Mutating an antibody Fv against a peptidase M15A domain protein

The target is a peptidase M15A C-terminal domain-containing protein from Actinomycetes.

Target sequence: MTGLRSSALAAVFVAALGLPPAATAPASAAVPVTYTHAQAAKEFRAHGVSWTSSGHCDNRDDSRCTSFTGIRRTTVSGVIALKRTSHCAVTVTAGTEKGHSRTGKYRHDNGYKVDLHVTNCLDPYIRKHFRSAGTRGDGAKLYKSANGNVYAYEKPKKGALHWDVTYYNGSA

Starting Fv, with heavy (HC) and light (LC) chains each numbered sequentially: VH: QITLKESGPTLVKPTQTLTLTCTVSGFSLTDYGVHWIRQPPGKALEWLGVIRYNDDINYNAAFMSRLTITKDNSKNQVVLTMNNMDPVDTATYYCARFLIEKMKLDYWGQGTLVTVSS VL: DIQMTQSPSSLSASVGDRVTITCKASQDVEHRVAWYQQKPGKAPKLLIYDASIRQTGVPDRFSGSGYGTDFTFTISSLQPEDIATYFCQQLLLQPFTFGQGTKLEIK

Here is the predicted structure of the unmutated complex.
């Protein structure tokens, strides 16, 4: 409004302190609850988060792809917060694509979970800054962030060692 | 078919070492883990430890100073060793097959009662 | 350690009755709860895993539900062969603790 405050064309009225009611601000677009792959990928690129897939694809219906279709906004925010606070390279190796467990409430296919690459930077960060929370039935060591997100150090029968992370709330 | 069978002594004196062997059939120990669980007479089941398909081992902290679990994949055997037995360790000892992908104990041995008495 | 508290410790019911046993975890165990049947002198038999999934070969009258801390096991129509002790177990975090058991008898 600064540039218009002295405009001769402004209707006089309101600035009760003298201005008309501000010209209608455009309505804010609602922030989506879930993203398309392209939307999530744009957010990740903008914040220096990378991703890979064994099939070099993003199709949610192909287990070799890394897809972000239907990923929750809070999950994307959690990964970005981890990147920002850890100062580590963060690489997503799994998202919402099929081929993951379909049991429990908080899963890959409903957008709560990502898998992250194991690295010499990220692993010590997680172990140092998050609370050790026991050992899971499959032997995965668990770490919980202050906001309750769960970082599981998984070594599957098939596939690479990775962090399986459940994001509930948009924090790291 | 899928079976597990516990074998070893049924009477042990206090301070002695217990060795139990779980012999499995119908599956490979390179694909499945084995849990050891015991049940004192009239009491709840107690988890003792696990050896997984990849030889990863975890023990219940309450027993870990006295327990060793080993396996021989070629002999289809998992061995529990428990040192310094005491009368409170009297229980039926079970081994059970662990399917890690489903996080379930789907087949159990018949159990062996071990009495610790002087 | 996560405590698993079963209720009731024993119960009597008639053939055809609906039977409900509950198990409460002292902290969140997600869906990682199993239910077992144990007849006298026999090993436990897995009935339900992951709170609600029936093991292969288990009759449809057995079911389970729950998430977090509160879990329910149900026999929809009690049969004479269902006389046993029933246990819950959590498999989320070591040590994998069991409930104390519920002894089920026929009236």
């Amino acid at each position: 409004m600064t540039g218009l405050r002295s405009s001769a064309l402004a209707a006089v009225f309101v600035a009760a302190l003298g201005l008309p009611p501000a010209a209608t601000a455009p309505a804010s677009a609602a922030v989506p609850v879930t993203y398309t792959h392209a939307q999530a990928a744009k957010e990740f690129r903008a914040h220096g988060v990378s991703w890979t897939s064994s099939g070099h694809c993003d199709n949610r219906d192909d287990s070799r792809c890394t897809s972000f279709t239907g990923i929750r906004r809070t999950t994307v925010s959690g990964v970005i917060a981890l990147k920002r606070t850890s100062h580590c390279a963060v690489t997503v190796t799994a998202g919402t694509e099929k081929g993951h467990s379909r049991t429990g409430k908080y899963r890959h296919d409903n957008g709560y979970k990502v898998d992250l690459h194991v690295t010499n930077c990220l692993d010590p960060y997680i172990r140092k800054h998050f609370r050790s929370a026991g050992t899971r039935g499959d032997g995965a060591k668990l770490y919980k962030s202050a906001n309750g997100n769960v970082y599981a150090y998984e070594k599957p029968k098939k596939g690479a060692l990775h962090w399986d992370v459940t994001y509930y709330n948009g924090s790291a | 078919q899928i079976t597990l069978k516990e074998s070893g002594p049924t009477l042990v004196k206090p301070t002695q070492t217990l060795t139990l062997t779980c012999t499995v059939s119908g599956f490979s120990l390179t694909d499945y883990g084995v849990h050891w669980i015991r049940q004192p007479p009239g009491k709840a089941l107690e988890w003792l430890g696990v050896i997984r398909y990849n030889d990863d081992i975890n023990y219940n902290a309450a027993f870990m100073s006295r327990l060793t679990i080993t396996k021989d994949n070629s002999k289809n055997q998992v061995v529990l060793t428990m040192n310094n037995m005491d009368p409170v360790d009297t229980a039926t000892y079970y081994c059970a097959r662990f399917l890690i992908e489903k996080m379930k104990l789907d087949y159990w041995g018949q159990g062996t009662l071990v009495t610790v008495s002087s | 350690d996560i405590q698993m508290t079963q209720s009731p410790s024993s119960l009597s019911a008639s053939v055809g009755d609906r039977v409900t046993i509950t198990c409460k975890a002292s902290q969140d165990v997600e869906h990682r709860v199993a239910w077992y049947q144990q007849k006298p002198g026999k090993a436990p038999k897995l009935l339900i895993y992951d709170a609600s999934i029936r093991q292969t070969g288990v009759p449809d009258r057995f079911s389970g539900s729950g998430y977090g801390t509160d879990f329910t096991f149900t026999i929809s129509s009690l049969q004479p062969e269902d006389i046993a002790t029933y246990f819950c177990q959590q498999l989320l975090l070591q040590p994998f603790t069991f409930g104390q058991g519920t002894k089920l008898e026929i009236k």

All structures and effects on binding described here are computational predictions, and none has been measured.

Problem: The starting design is the first running best. Its HC E101, in CDR-H3, lies against target K157 and forms a salt bridge with it. Would an HC E101L variant outcompete it for the target?

Solution: No, it is predicted to lose. Leucine makes no lasting target contact, and although HC D31 takes up a salt bridge to target K157, that apparently cannot replace the glutamate's charge pairing. Like any weaker variant, this one is set aside.

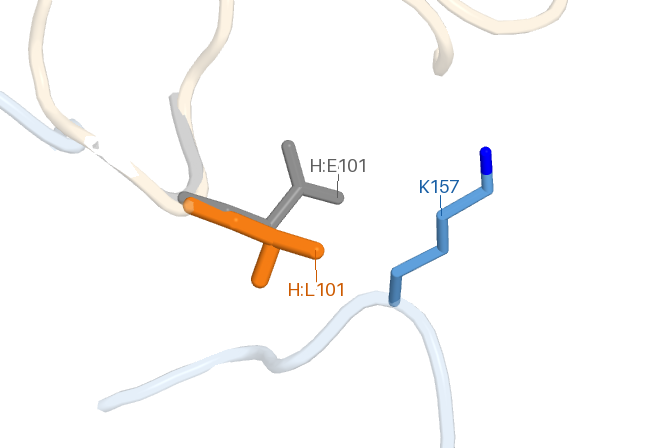
HC E101L beside target K157, with the old side chain gray, the new one orange and target residues blue. Each close-up shows one of several predicted models, with close polar atoms joined by dashes; only those that persist from model to model count as bonds in the text.

Problem: LC D50, in CDR-L2, just grazes target T103. Estimate whether LC D50K improves, impairs or maintains binding.

Solution: It impairs predicted binding. Lysine finds no stable partner, LC H31 loses its packing against target G104, and LC R32 ends up near the like-charged target R136. Extra positive charge may be unwelcome beside this already basic surface.

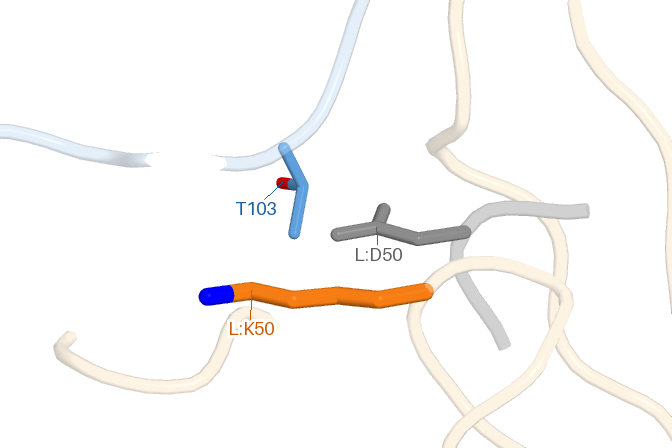
LC D50K beside target T103.

Problem: LC D50E keeps the charge of the aspartate that grazes target T103 but adds a methylene group. Is it tolerated without loss of affinity?

Solution: No, computed affinity drops. Glutamate still only brushes the threonine, while packing is lost between HC E101 and target K157 and between HC M103 and target D138. Charge alone is evidently not enough, and the position seems to prefer a short side chain.

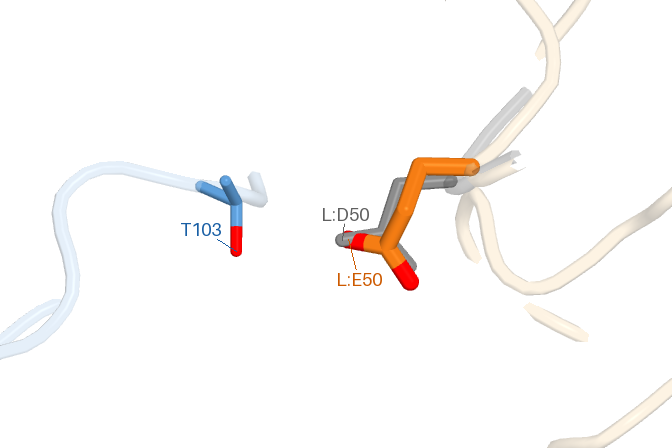
LC D50E beside target T103.

Problem: HC M103, in CDR-H3, rests on target loop residues G137 and D138. What does HC M103F do to the strength of the complex?

Solution: It strengthens the modelled complex, and this variant becomes the running best. Phenylalanine keeps both contacts and extends to target R136. LC H31 gains a hydrogen bond to target T103, though HC R52 loses one to the target G137 backbone. Glycine leaves its backbone exposed, and a flat, rigid ring probably covers that surface better than flexible methionine.

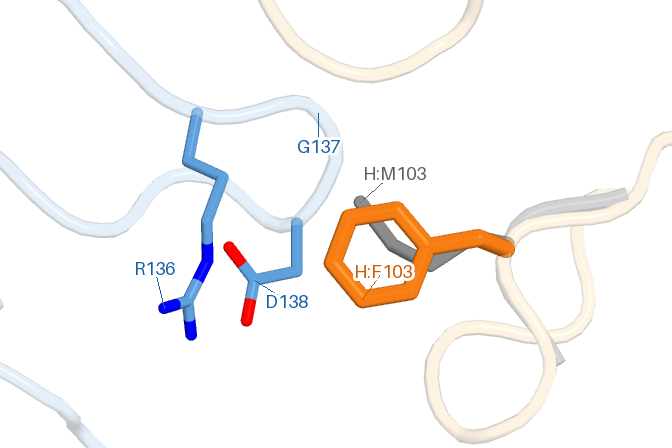
HC M103F with target R136, G137 and D138.

Problem: HC I100, in CDR-H3, leans on target D138, while LC L93, in CDR-L3, lightly touches target A133, T135, R136, G137 and L142. Claim: HC I100V/LC L93K and the running best bind about equally. True or false?

Solution: False; the variant is predicted to bind far worse. Valine still meets target D138, while lysine skims target A133, G134 and T135 and no longer reaches L142. A charge may fit poorly where leucine approached a partly nonpolar patch, though the two mutations cannot be separated here.

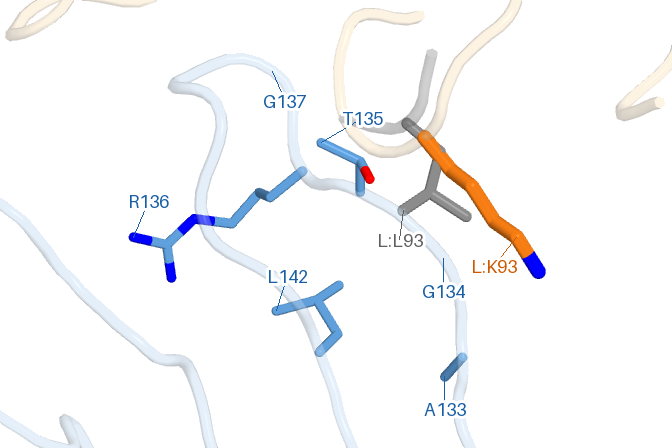
LC L93K with target residues A133 through G137 and L142.

Problem: LC H31, in CDR-L1, hydrogen-bonds to target T103 and lies against both it and G104. Would LC H31N outcompete the running best?

Solution: No, it is expected to lose. Asparagine makes only glancing contact with those two residues, and the hydrogen bond is gone. The histidine ring probably offers reach and packing surface that the smaller amide lacks.

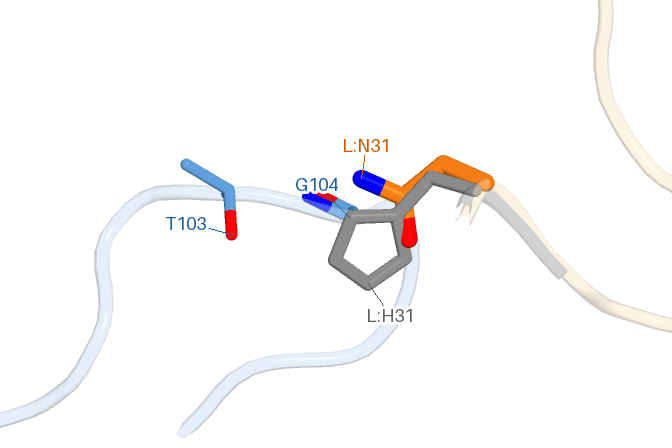
LC H31N with target T103 and G104.

Problem: HC Y53, in CDR-H2, rests on target K157, LC H31 holds target T103 and G104, and LC L92, in CDR-L3, shares a backbone hydrogen bond with target G137. Estimate how HC Y53K/LC H31L/LC L92E affects binding.

Solution: Predicted binding is greatly impaired. The new lysine hardly reaches target K157, which may repel it, and LC L31 has no steady hold on the target. LC E92 keeps the backbone bond, but HC F103 slips off target R136. Losing the histidine plausibly contributes, although any of the three mutations could share the blame.

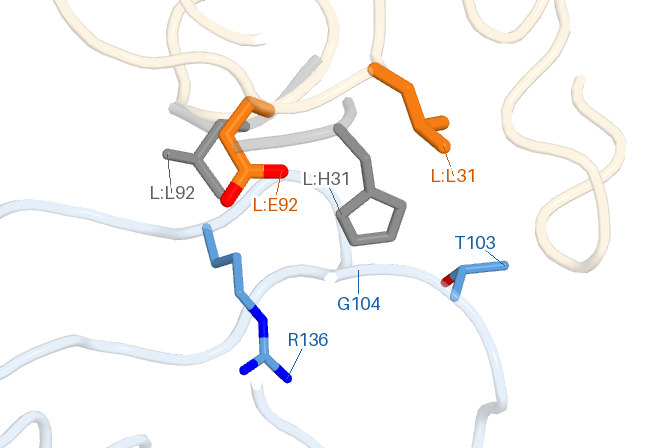
LC H31L/LC L92E with target T103, G104 and R136.

Problem: HC I100 contacts target D138, and LC L93 brushes the target stretch around T135 as well as L142. Is HC I100L/LC L93T tolerated without loss of affinity?

Solution: No, predicted affinity falls sharply. The variant cannot be placed reliably on the target, so its contacts offer no explanation. Both variants so far that replace LC L93 fare very badly, but both also alter HC I100.

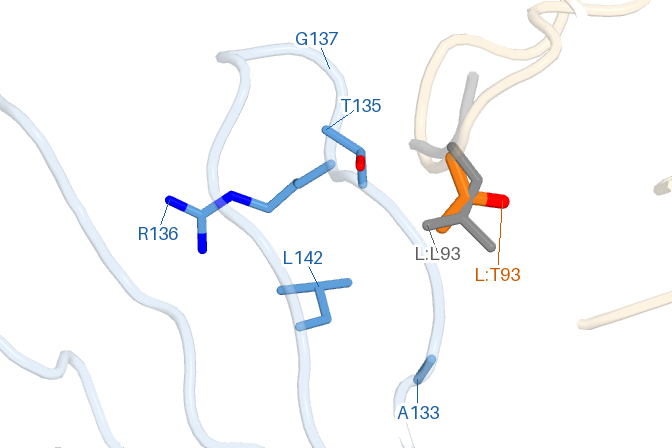
LC L93T with target A133, T135, R136, G137 and L142.

Problem: HC F98, in CDR-H3, sits against target G137. What does HC F98V do to the strength of the complex?

Solution: It is predicted to weaken it. Valine makes no consistent target contact, and nearby HC I100 shifts from target D138 to K157. The small branched side chain is probably too short to reach the glycine that the ring covers.

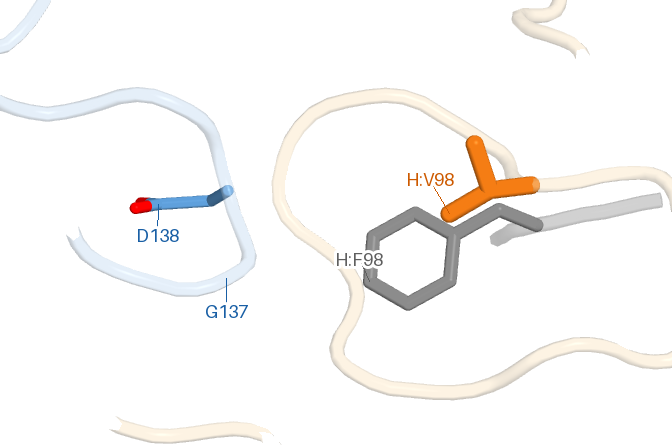
HC F98V with target G137 and D138.

Problem: LC R32, in CDR-L1, makes only slight contact with target T103. Claim: the LC R32E variant binds about as well as the running best. True or false?

Solution: False; computed binding is far worse, and no dependable bound arrangement emerges. The arginine's slight contact does not explain so large a loss. It may help organize the binder's own loops, but that is conjecture.

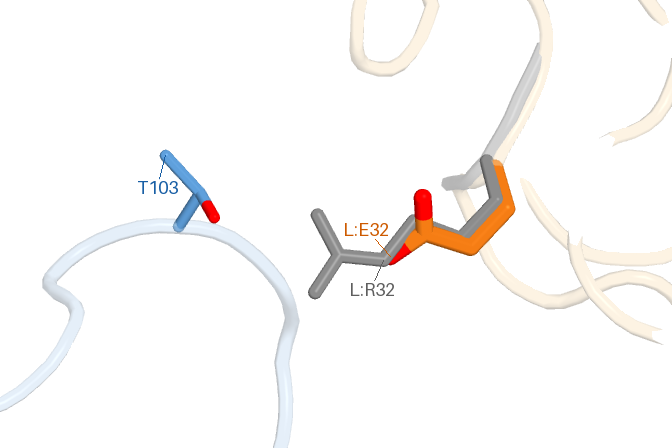
LC R32E laid onto the earlier design's pose, beside target T103.

Problem: In CDR-H2, HC Y53 lies against target K157 and HC N58 grazes target T135 and G139, while HC E101 makes its salt bridge to target K157. Would HC Y53Q/N58S/E101Q outcompete the running best?

Solution: No, the prediction has it losing. HC Q53 preserves the packing and HC S58 still grazes target T135, but neutral HC Q101 loses its hold on the target. The missing salt bridge is a likely cause, in line with HC E101L, though it is not isolated here.

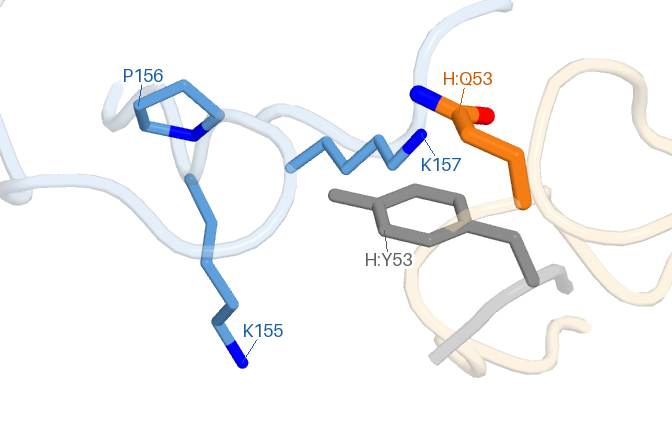
HC Y53Q with target K155, P156 and K157.

Problem: In the running best, LC D50 hydrogen-bonds to target T103, which its CDR-L2 neighbour LC I53 lightly touches. Estimate whether LC D50Q/I53N improves, impairs or maintains binding.

Solution: It is expected to impair binding. Glutamine keeps the hydrogen bond and asparagine keeps the light touch, so these contacts do not account for the decline. It does fit a preference for short aspartate at LC position 50, where lysine and glutamate also lose.

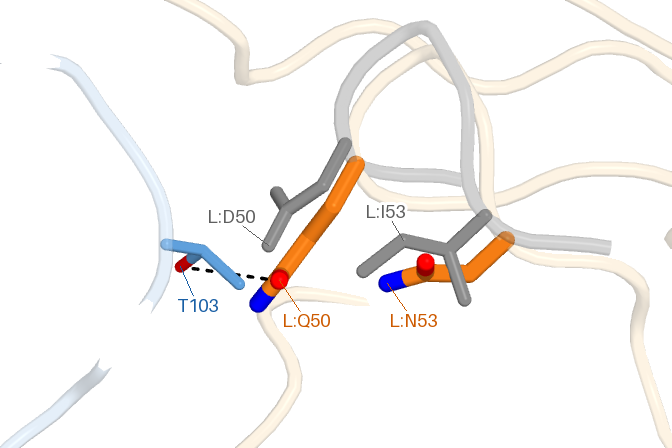
LC D50Q/I53N beside target T103.

Problem: HC R52, in CDR-H2, now only skims target G137, D138 and G139, while HC E101 pairs with target K157. Is HC R52Y/E101S tolerated without loss of affinity?

Solution: No, modelled affinity is lower. Tyrosine hydrogen-bonds to the backbone of target G137 and G139 and rests on D138 and G139, but serine gives up the salt bridge. That loss may outweigh the added contacts, leaving the value of tyrosine alone unknown.

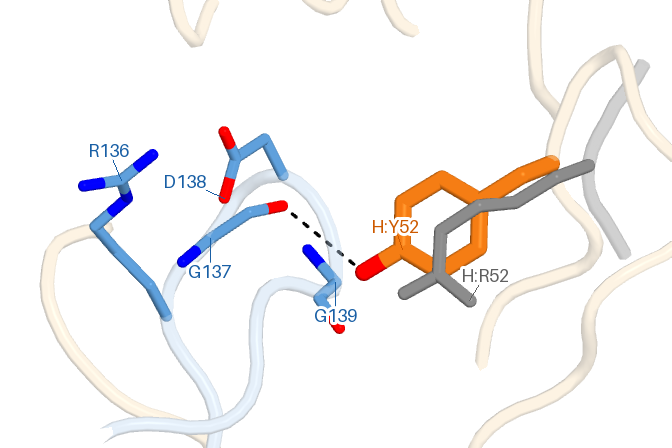
HC R52Y with target R136, G137, D138 and G139.

Problem: LC L93 loosely contacts target A133, T135, R136, G137 and L142. What does LC L93R alone do to the strength of the complex?

Solution: It greatly weakens the predicted complex, leaving no trustworthy pose to inspect. A change at this position is therefore enough for a large loss with HC I100 intact. Together with the lysine and threonine variants, this suggests that leucine's shape and nonpolar character matter, perhaps by positioning CDR-L3 for its backbone hydrogen bonds.

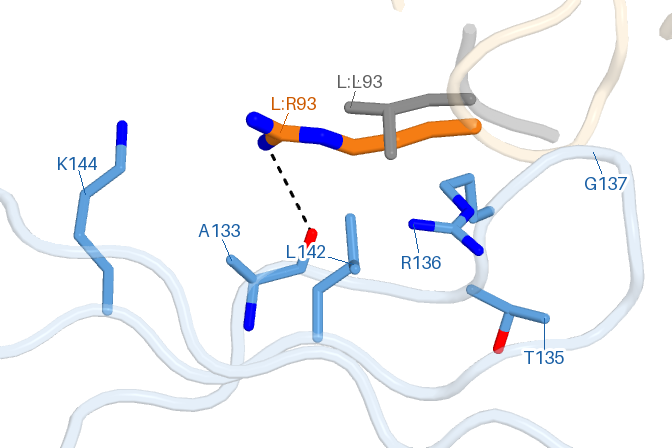
LC L93R with target A133, T135, R136, G137, L142 and K144.

Problem: HC L99, in CDR-H3, has no lasting target contact. LC Q94, in CDR-L3, rests on target T135 and pairs with it backbone to backbone. Claim: HC L99V/LC Q94R and the running best bind about equally. True or false?

Solution: False; the variant is predicted to bind better, and both mutations are carried forward. Valine still has no steady target contact, and arginine keeps the glutamine's interactions. Elsewhere, HC R52 and the LC L91 backbone gain hydrogen bonds to the target G137 backbone, and LC F96 meets target R136. The benefit may come from how the loops settle, and neither mutation can be credited alone.

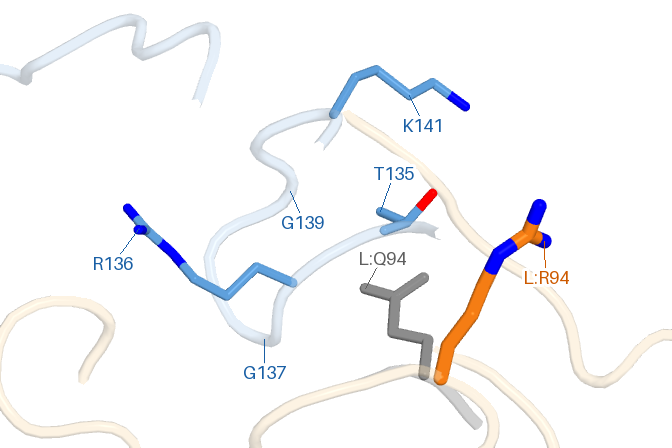
LC Q94R with target T135, R136, G137, G139 and K141.

Problem: LC H31 still hydrogen-bonds to target T103 and covers both it and G104. Would LC H31E outcompete the running best?

Solution: No, its computed binding is weaker. Glutamate lies against target G104 and hydrogen-bonds to its backbone, but lets go of T103. As with asparagine and leucine, the replacement seems unable to match histidine's hold on both residues.

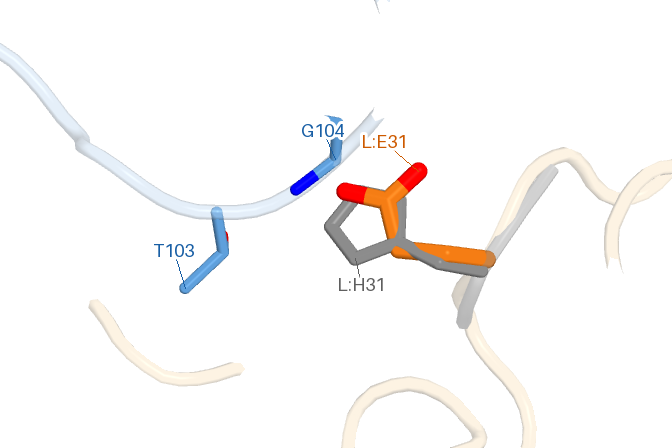
LC H31E with target T103 and G104.

Problem: HC Y53 rests on target K157, HC I100 on target D138, and LC R94 on target T135, with which it also shares a backbone hydrogen bond. Estimate how HC Y53E/HC I100K/LC R94L affects binding.

Solution: Predicted binding improves, and this variant becomes the running best. HC E53 stays against target K157, while HC K100 stays against target D138 and adds a hydrogen bond to the target K155 backbone. LC L94 keeps the backbone bond and covers target G137 as well as T135. HC D56 gains a salt bridge to target K155, although some light-chain contacts disappear, including the LC L91 backbone bond. Both heavy-chain mutations put a charge beside its opposite, which plausibly helps even though neither forms a salt bridge. Each mutation's share remains unresolved.

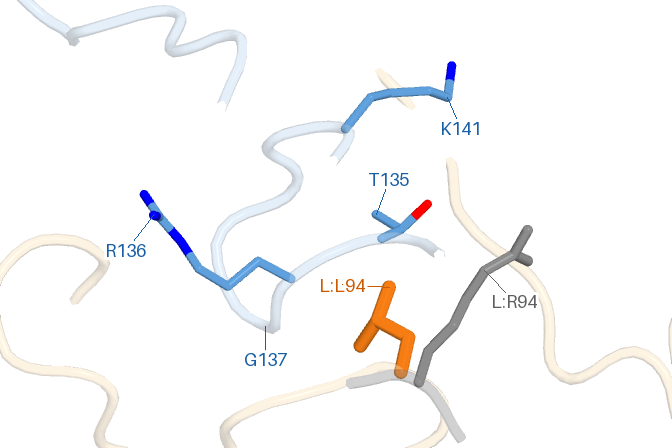
LC R94L with target T135, R136, G137 and K141.

The overall best design carries HC Y53E/L99V/I100K/M103F and LC Q94L. It is predicted to bind far better than the starting design, and its interface is modelled with confidence.

Final sequence: VH: QITLKESGPTLVKPTQTLTLTCTVSGFSLTDYGVHWIRQPPGKALEWLGVIRENDDINYNAAFMSRLTITKDNSKNQVVLTMNNMDPVDTATYYCARFVKEKFKLDYWGQGTLVTVSS VL: DIQMTQSPSSLSASVGDRVTITCKASQDVEHRVAWYQQKPGKAPKLLIYDASIRQTGVPDRFSGSGYGTDFTFTISSLQPEDIATYFCQQLLLLPFTFGQGTKLEIK

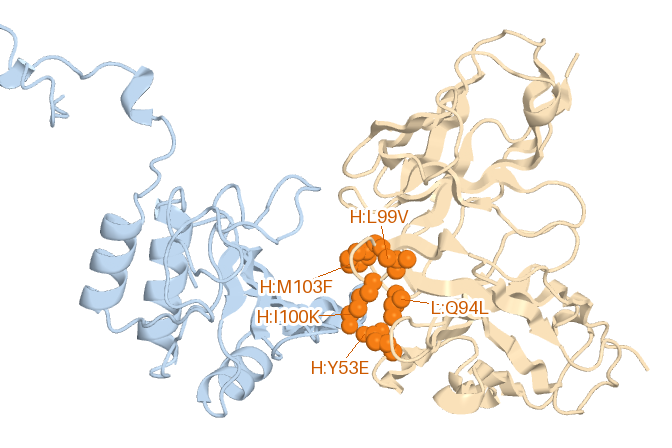
The whole final complex, with the target pale blue, the binder pale orange and side chains that differ from the start as orange spheres.

The predictions favor a binder that surrounds target T135 through D138 with aromatic rings and hydrogen bonds to the backbone. HC F98, HC F103 and LC F96 cover target G137, while HC R52 and the backbones of LC L92 and LC L94 supply the bonds. LC position 94 keeps its bond as glutamine, arginine or leucine, whereas LC position 93 does best as leucine.

Around target K155 and K157, the predictions favor acidic side chains, most clearly HC E101, joined in the best design by HC E53 and HC D56. Lysine at HC position 100 appears to suit target D138, though it and HC E53 are supported only in combination. At target T103 and G104, the preferred partners are the ring of LC H31 and the short acid LC D50.

The changes to avoid are neutralizing HC E101, shrinking HC F98, replacing LC H31, lengthening LC D50, reversing the charge of LC R32 and making LC L93 polar or charged. Those last two residues touch the target only lightly, yet a single mutation at either can cause a large predicted loss of binding.